Designing an antibody Fv against RecX

An arginine stands at the end of a helix in the regulatory protein RecX from Bacillota, and the starting Fv meets it with an acidic side chain from each of its chains. All structures and effects described here come from computation, and none from experiment.

The target sequence: MRNSKPRRSAKEAALDCLSRRALTYYELETRLKNKGYNDGEINPVLEKLLEWGYLNDQELTLAYAKSRLKRFSRRRVQQDLLNRGLAPELIDQALKEVYSSADEYQQCLAFAEQWWLQEEKSWEHKNSSEKTRPKIPRELWIKQKIFRKLSQRGYSSEMVRSVLAEIHEDGDEDDGNLEDV

The starting Fv: VH: EVQLVESGGGLVQPGGSLRLSCAASGFTLSDYIMNWVRQAPGKGLEWVGEILSLAGVTTTHYAESVKGRFTISRDDSKNSLYLQMNSLKTEDTAVYYCAREPKNPFPFLGDVSKDFPWGQGTTVTVSS VL: DIVMTQTPLSLSVTPGQPASISCKSSQSLLDFFGNSMLNWVLQKPGQSPQRLIYEASKRDSGVPDRFSGSGSGTDFTLKISRVEAEDVGVYYCMQDYDVLTFGQGTKLEIK

The two are predicted to dock like this:
């Protein structure tokens, strides 16, 4: 499997790896060890790459968090980063920089509003006949469906309940297709 | 618009040499990993080699079947990629493609190209 | 180098029927962000290769939604829900986790 000798300096090998993809300090160290470089060859290179900014676990974590928090809760992103082997202190720092509980609430609310419209159509389709009408109120039926969807994205039960309470107040208005009945 | 156009293919005798070119437009060639890939008649795709740069260090890699005989280079002023093929063998007969890999996002935090453009190919025939 | 093993090597499909192609890598293709660096490439007769799917499951622009990719890490599948005549060609899985390597190709033909 790994019978090949190193063909290039550890510096050249490291820059080759970094040209292909973002790597953490540990990931690059591991790849260089697997290529047959020893610690005496690896450590000076990693120190220089840290100095030059080509290794920066904080920036990489921050970039990951900025991207993922657009669609996932803080808790989900934190767990994903932990599973990638990043230090909890670094993750917490990155999330504090990019996370706002107000922004997360607005994100959760936006998803809930979007799905409310979809679930209203689903409820109307299933319940156009009196024979198939669910025994529970329409709002509760829809909220149960949305609660599950938001929970799957990792939003806390407290936040989801708050968002769903707000949607009932905001979603009562009919803004474009009034019917006289 | 991103384009890759190969040229320089032709008929050559075994032991001969040939230089292929790939003219790139719509992007800066040195910002990307660039590849040569070939396809022998009736066969699958085979990676030939790559060229990449980071922090002023340029690196090339080659498939074992061409190592020592083929050399990849580029001319940044012409935005062109080259494949110098020496000591050609009949098994080097193929269509040769250049291809650009997606841009590495690190250490830069913006959007990056996800495209994987291929050229149209240039045919090399090695026959006595 | 990462070895890509593709099955089957040939498919003969009646138009409108589904097709499925499997690809296995000799090592994980996951990057830091959890993306699988696995691509599906189609080469139609007389044409250059053209990527259909990247990151295991994402369709390139203009690729019909009857093409879907799935899988993660080492095991991947390309599915065509209803094969059409223009789908004829050779399908390759290709990894770009390291230097490019390709599966052997699957020739798709219409019965």
């Amino acid at each position: 499997m790994r019978n090949s000798k190193p063909r290039r300096s550890a510096k050249e090998a490291a820059l080759d790896c970094l040209s292909r993809r973002a790597l953490t300090y540990y990931e690059l160290e591991t790849r260089l060890k697997n290529k047959g470089y020893n610690d005496g060859e690896i450590n000076p290179v990693l120190e220089k790459l840290l100095e030059w900014g080509y290794l920066n676990d904080q920036e990489l974590t921050l970039a990951y968090a900025k991207s993922r928090l657009k669609r996932f809760s803080r808790r989900r992103v934190q767990q994903d980063l932990l599973n990638r082997g990043l230090a909890p202190e670094l993750i917490d720092q990155a999330l504090k920089e990019v996370y706002s509980s107000a922004d997360e609430y607005q994100q959760c609310l936006a998803f809930a509003e979007q799905w409310w419209l979809q679930e209203e159509k689903s409820w109307e389709h299933k319940n156009s006949s009196e024979k198939t009408r669910p025994k529970i109120p329409r709002e509760l039926w829809i909220k149960q469906k949305i609660f599950r969807k938001l929970s799957q994205r990792g939003y806390s039960s407290e936040m989801v309940r708050s968002v769903l309470a707000e949607i009932h107040e905001d979603g009562d208005e009919d803004d474009g297709n009034l019917e006289d009945v | 618009e991103v384009q890759l156009v190969e040229s320089g293919g032709g008929l050559v005798q075994p032991g001969g040499s040939l230089r292929l070119s790939c003219a790139a437009s719509g992007f800066t060639l040195s910002d990307y990993i660039m590849n040569w890939v070939r396809q022998a008649p009736g066969k699958g795709l085979e990676w030939v080699g790559e060229i990449l740069s980071l922090a002023g260090v340029t690196t090339t890699h080659y498939a074992e079947s061409v190592k020592g005989r083929f050399t990849i280079s580029r001319d940044d002023s012409k935005n062109s990629l080259y494949l110098q093929m020496n000591s050609l063998k009949t098994e080097d007969t193929a269509v040769y493609y250049c291809a650009r890999e997606p841009k590495n996002p690190f250490p830069f935090l913006g959007d990056v190209s996800k495209d994987f453009p291929w050229g149209q190919g240039t045919t090399v025939t090695v026959s006595s | 180098d990462i070895v890509m093993t593709q099955t089957p090597l040939s498919l003969s499909v009646t138009p409108g029927q589904p097709a499925s192609i499997s690809c296995k890598s000799s090592q994980s293709l996951l990057d830091f962000f959890g993306n699988s660096m696995l691509n599906w490439v189609l080469q139609k007769p007389g044409q250059s290769p053209q990527r259909l799917i990247y990151e295991a499951s994402k369709r390139d622009s203009g690729v019909p939604d009857r093409f879907s990719g799935s899988g993660s890490g080492t095991d991947f599948t390309l599915k065509i829900s209803r094969v059409e005549a223009e789908d004829v060609g050779v399908y390759y899985c290709m990894q770009d986790y390291d230097v490019l390597t390709f599966g052997q190709g699957t020739k798709l033909e219409i019965k």

Binder residues carry HC or LC for heavy or light chain, unprefixed residues belong to RecX, and numbering is sequential along each chain. That arginine is Arg20. Each mutant is built on and compared with the baseline, the best design so far.

Is HC Glu50Gln/HC Leu54Ile/LC Phe33Asp bad news for binding? The glutamate forms a salt bridge with Arg20, the leucine rests against Leu15, Leu18, Ser19 and Tyr54, and the phenylalanine covers Leu60 and Tyr64. Yes, predicted binding weakens, and no reliable pose emerges. Losing a charge pair or putting an acid on a hydrophobic patch could be responsible, but the three effects cannot be separated.

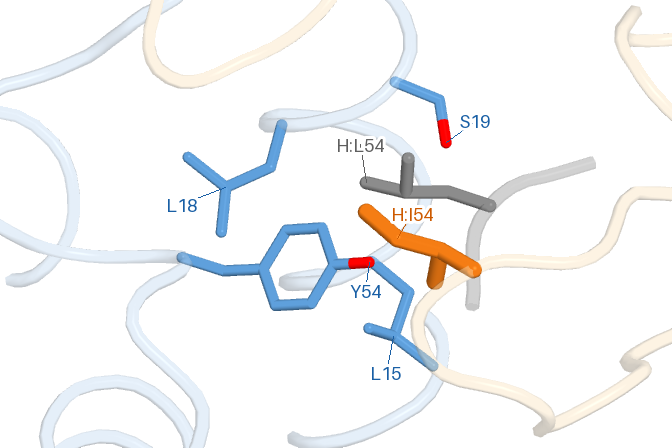
HC Leu54Ile beside Leu15, Leu18, Ser19 and Tyr54, with the old side chain gray, the new one orange and target residues blue. The close-ups each come from a single predicted structure, whose polar contacts are dashed; the text goes by what most predictions agree on, which may be fewer bonds.

What would you expect from HC Leu54Gln/HC Phe106Ile/LC Phe33Tyr? It alters the same leucine and LC phenylalanine, plus an HC ring lying against Ala22 and Tyr54. Expect weaker binding. The complex cannot be modelled with confidence, so added polarity at two hydrophobic contacts is only a possible cause.

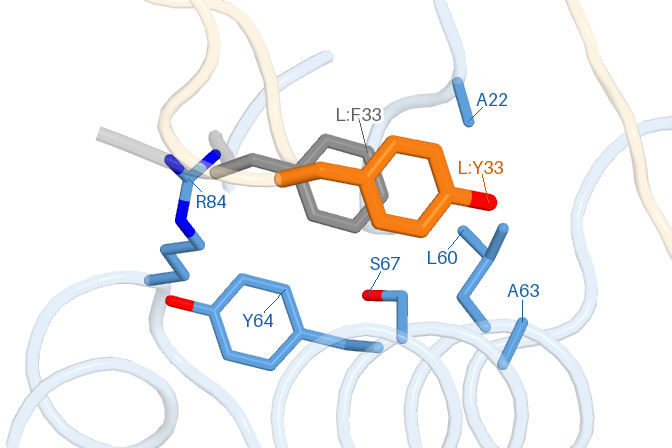
LC Phe33Tyr near Leu60, Ala63 and Tyr64.

Does HC Phe106Met, which removes that ring from Ala22 and Tyr54, leave binding intact? Yes, predicted binding is essentially untouched. Methionine keeps the Ala22 contact but loses Tyr54, suggesting that the ring is dispensable. The starting design remains the baseline.

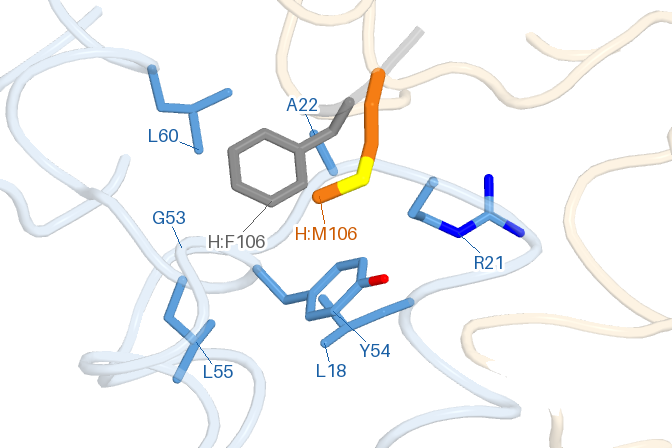
HC Phe106Met near Ala22, Gly53 and Tyr54.

Is HC Leu54Ser likely to gain or lose affinity, given the leucine's contacts with Leu15, Leu18, Ser19 and Tyr54? It is predicted to lose a great deal, leaving no dependable pose. Small, polar serine probably cannot cover this largely hydrophobic patch.

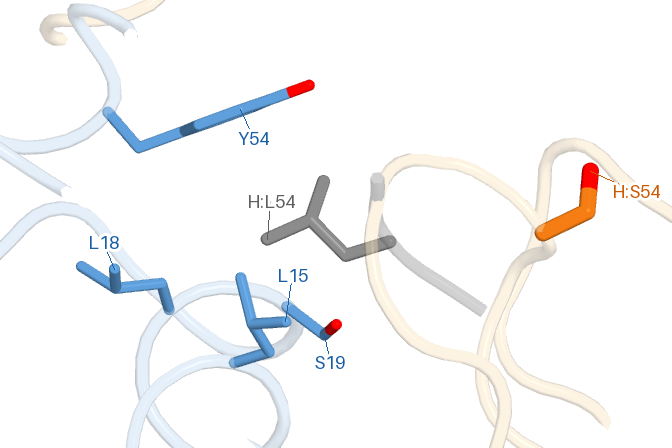
HC Leu54Ser laid onto the earlier pose, beside Leu15, Leu18, Ser19 and Tyr54.

HC Thr59 only grazes Arg8 and Asp16, so may I ask whether HC Thr59Tyr is bad news? Yes, computed binding is weaker. The tyrosine's placement is uncertain, but its ring may be too bulky for the space beside the target helix.

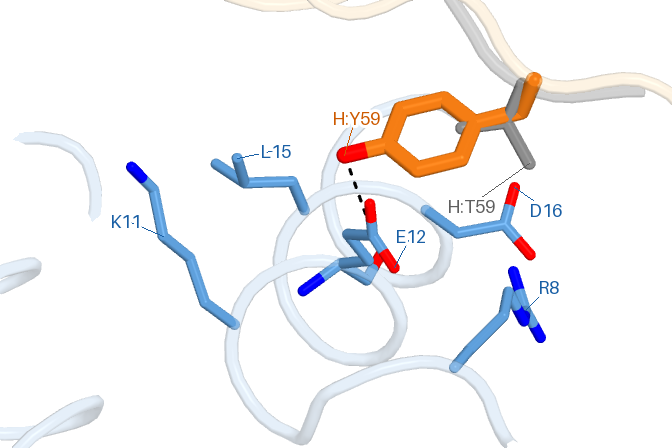
HC Thr59Tyr near Arg8, Leu15 and Asp16.

What would you expect from LC Asp98Leu, where the aspartate holds Arg20 by a salt bridge and a backbone hydrogen bond? Expect much weaker binding, with no trustworthy pose. Leucine has a similar branched shape but no charge, which probably deprives the arginine of a useful partner.

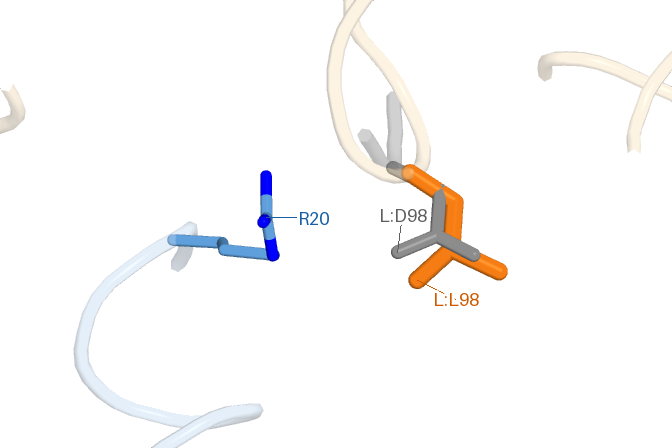
LC Asp98Leu laid onto the earlier pose, beside Arg20.

Does HC Thr59Ile, at the threonine that brushes Arg8 and Asp16, leave binding intact? Yes, and predicted binding improves, making this the new baseline. Isoleucine settles against Leu15 and Asp16. It branches close to the backbone as threonine does, and seems to add hydrophobic reach without tyrosine's bulk.

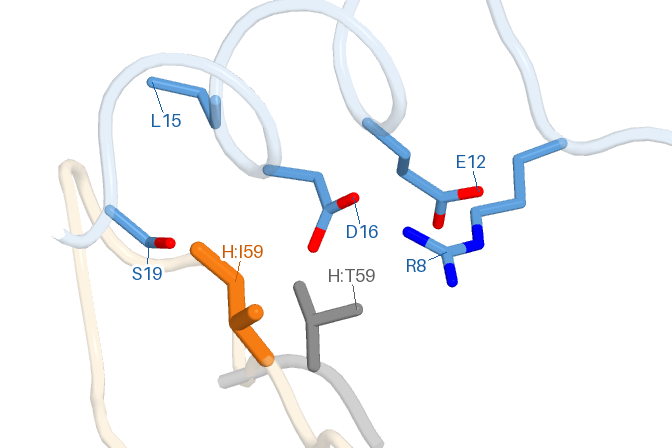
HC Thr59Ile near Arg8, Leu15 and Asp16.

HC Asn35 scarcely reaches Arg20, so would HC Asn35Trp gain or lose affinity? A loss is predicted. Tryptophan finds no lasting target contact. Contacts with Lys11 and Gly53 appear elsewhere, but HC Glu101 loses its salt bridge to Arg20 and HC Leu54 leaves Leu18. The large ring probably disturbs its neighbours.

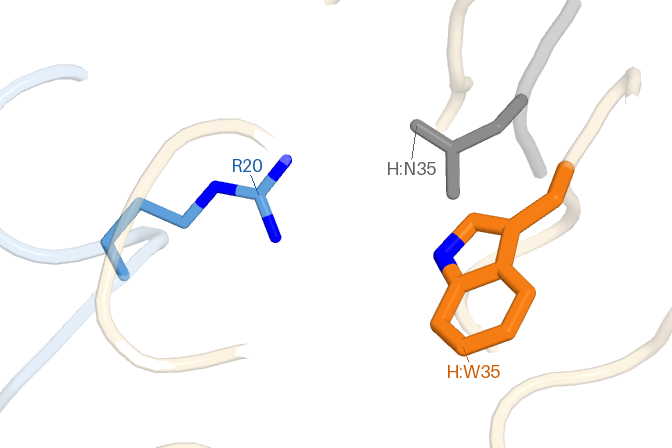
HC Asn35Trp near Arg20.

Is HC Phe106Met bad news on the present baseline, where the phenylalanine touches only Tyr54? No, it is good news for predicted binding, and it is carried forward. The pose shifts, methionine lies against Ala22, Tyr54 and Asn56, and LC Asp96 gains a backbone hydrogen bond to Arg21, although HC Ile59 leaves Asp16. Since this replacement was neutral before, the flexible side chain apparently pays off in combination with HC Ile59.

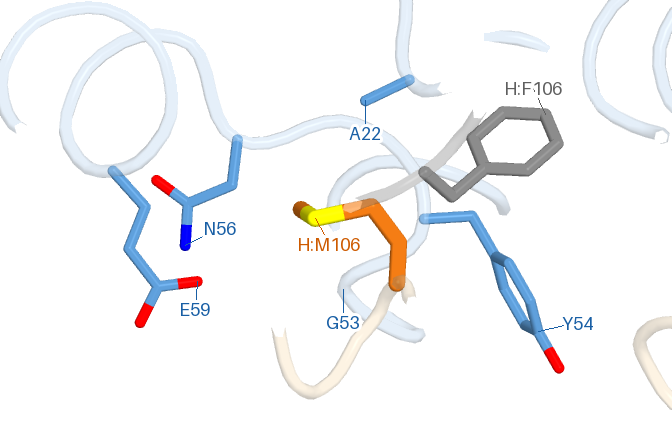
HC Phe106Met near Ala22, Tyr54 and Asn56, with the old binder laid onto the new pose.

What would you expect from HC Leu52Lys, at a leucine that leans on Ser19? Expect roughly unchanged binding, so the baseline stays. In a shifted pose, lysine forms a salt bridge with Asp16 and hydrogen bonds to that residue's backbone and to Ser19. Its positive charge also sits near Arg20, and HC Ala55 loses a backbone hydrogen bond to Tyr54, which together may cancel the gains.

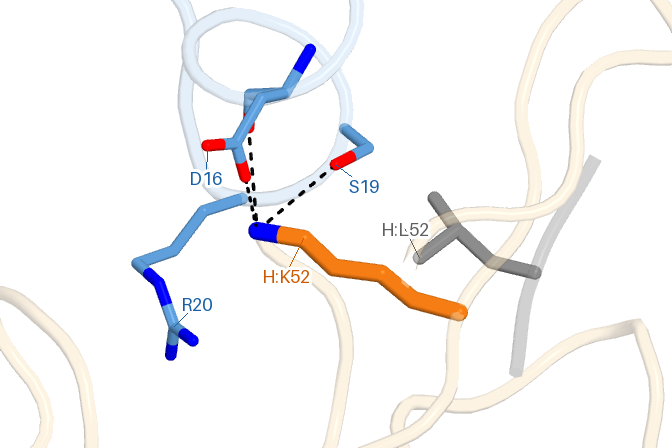
HC Leu52Lys beside Asp16, Ser19 and Arg20.

Does HC Ile59Leu leave binding intact, when the isoleucine now rests on Leu15? No, it impairs modelled binding. Leucine touches both Leu15 and Asp16, but the pose moves, HC Asn104 loses hydrogen bonds to the backbone of Ser19 and Arg21, and HC Met106 leaves Asn56. Where the side chain branches seems to matter, beyond its being hydrophobic.

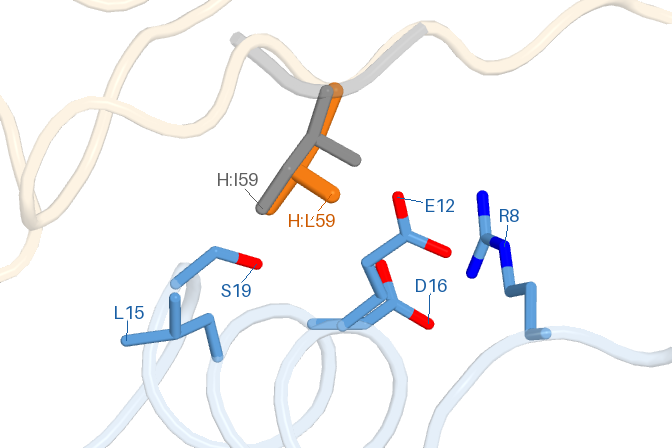
HC Ile59Leu near Leu15, Asp16 and Ser19.

Is HC Leu52Lys/HC Phe108Ile/HC Leu109Arg likely to gain or lose affinity? HC Leu52 touches Ser19, HC Phe108 has no stable partner, and HC Leu109 lies against Glu59. A gain is predicted, and all three replacements enter the baseline. As the pose shifts, lysine again pairs with Asp16, while isoleucine meets Leu60 and Ala63 and makes a backbone hydrogen bond to Glu59. The new arginine has no persistent target contact. Lysine alone was neutral, so the other changes probably contribute, but no single replacement can take the credit.

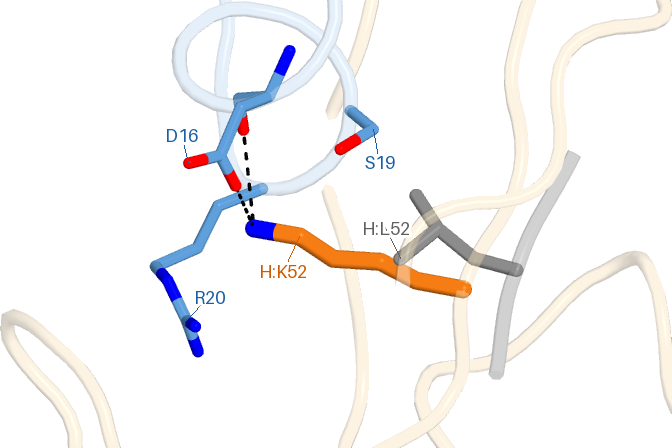
HC Leu52Lys in the triple mutant, beside Asp16, Ser19 and Arg20.

Is HC Glu101Ser/LC Phe33Leu/LC Asp98Ile bad news? The glutamate forms a salt bridge with Arg20, and the aspartate makes a backbone hydrogen bond to it. The phenylalanine covers Leu60, Ala63 and Tyr64, with a backbone hydrogen bond to Arg68. Yes, predicted binding falls sharply, and no pose is convincing. Removing two acids around Arg20 is a plausible cause, though the lost ring may also count.

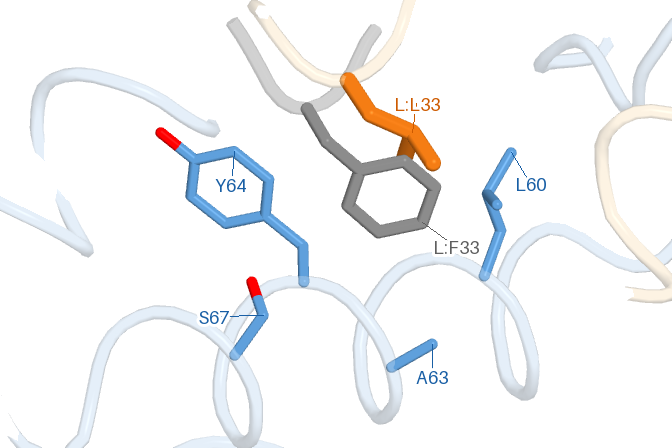
LC Phe33Leu laid onto the earlier pose, near Leu60, Ala63 and Tyr64.

What would you expect from LC Asp98Ile alone, given that the aspartate's contact with Arg20 is now a backbone hydrogen bond? Expect far weaker binding. The Fv cannot be placed reliably, as with leucine here. Even without a steady salt bridge, this basic part of the target appears to favor an acid over a hydrocarbon.

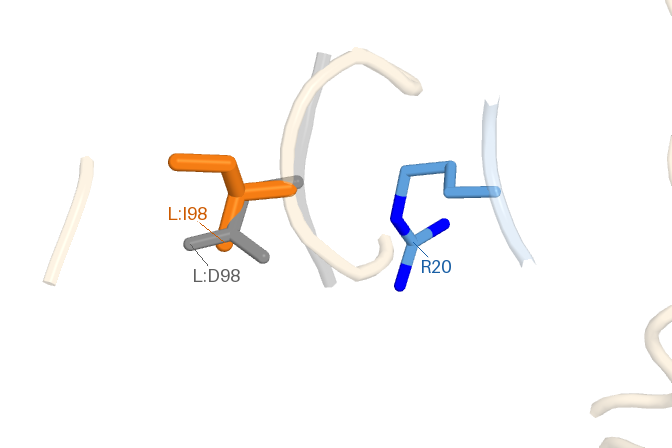
LC Asp98Ile laid onto the earlier pose, beside Arg20.

Does HC Lys52Leu/HC Ile59Tyr/LC Asp96Tyr leave binding intact? The lysine engages Asp16 and Ser19, the isoleucine touches Leu15 and Asp16, and the aspartate makes a backbone hydrogen bond to Arg21. No, computed binding is severely impaired, and the pose is unresolved. Tyrosine at HC position 59 was unfavorable earlier and may be again, but its share is unknown.

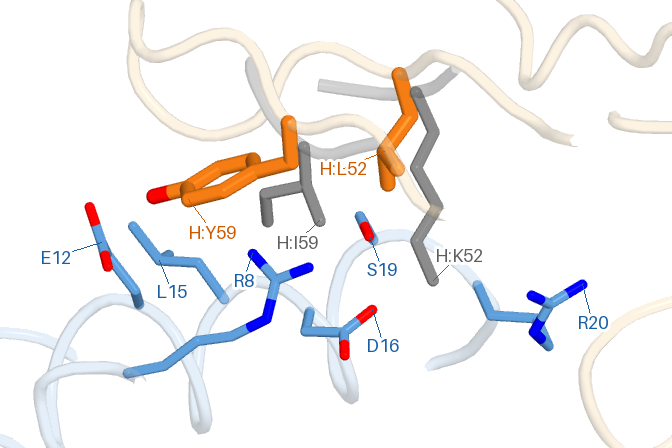
HC Lys52Leu/HC Ile59Tyr laid onto the earlier pose, near Leu15, Asp16, Ser19 and Arg20.

Would LC Asp98Asn, a gentler change at the residue whose backbone bonds to Arg20, gain or lose affinity? It is predicted to lose affinity. Asparagine merely skims Arg20 and Arg21, and HC Lys103 and HC Asn104 lose contacts with Arg20, despite new hydrogen bonds to Ser19 elsewhere. Because the amide nearly matches aspartate in shape, the missing charge is the likely reason.

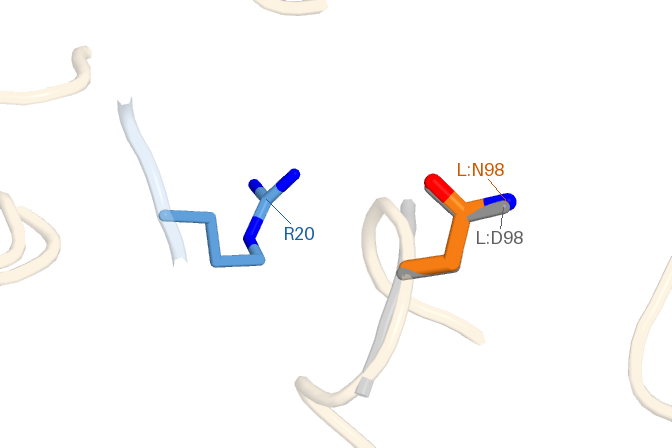
LC Asp98Asn beside Arg20.

HC Asn104 lies against Arg21 and makes backbone-to-backbone hydrogen bonds with Arg20 and Ala22, so is HC Asn104Leu bad news? Yes, predicted binding weakens. Leucine hardly reaches Arg20, those bonds disappear, and HC Met106 leaves Tyr54. Asparagine may support the loop shape that lets the backbones meet.

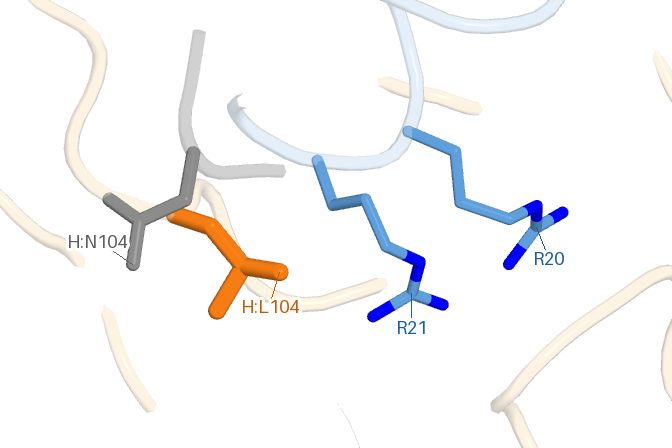
HC Asn104Leu beside Arg20 and Arg21.

The best design overall carries HC Leu52Lys/HC Thr59Ile/HC Phe106Met/HC Phe108Ile/HC Leu109Arg, with the LC unchanged. Its interface is modelled with confidence, and it is predicted to bind far better than the starting Fv.

Its sequence: VH: EVQLVESGGGLVQPGGSLRLSCAASGFTLSDYIMNWVRQAPGKGLEWVGEIKSLAGVTITHYAESVKGRFTISRDDSKNSLYLQMNSLKTEDTAVYYCAREPKNPMPIRGDVSKDFPWGQGTTVTVSS VL: DIVMTQTPLSLSVTPGQPASISCKSSQSLLDFFGNSMLNWVLQKPGQSPQRLIYEASKRDSGVPDRFSGSGSGTDFTLKISRVEAEDVGVYYCMQDYDVLTFGQGTKLEIK

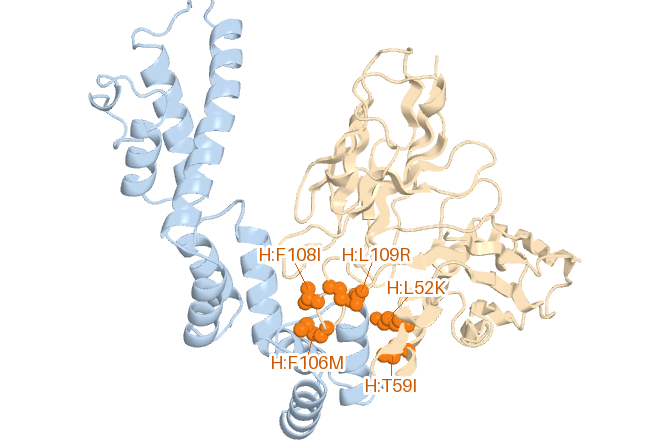
The whole final complex, with RecX pale blue, the Fv pale orange and side chains that differ from the start as orange spheres.

What, then, does RecX want from a binder? The predictions favor acids around Arg20: HC Glu50 and HC Glu101 supply salt bridges, and LC position 98 prefers aspartate to every alternative tried. They also favor HC Asn104, whose backbone pairs with the target's at Arg20 and Ala22.

Around this polar centre they favor well-fitted hydrophobic side chains, with HC Leu54 over Leu15, Leu18 and Tyr54, HC Ile59 on Leu15 and, once that isoleucine is present, HC Met106 against Ala22 and Tyr54. LC Phe32, LC Phe33 and HC Ile108 cover the patch around Leu60, though their separate contributions are untested. HC Lys52 pairs with Asp16, but comes with a predicted gain only alongside HC Ile108 and HC Arg109.

The predictions argue against serine at HC position 54, tyrosine or leucine at HC position 59, tryptophan at HC position 35, leucine at HC position 104 and, most consistently, an uncharged side chain at LC position 98, especially a hydrophobic one.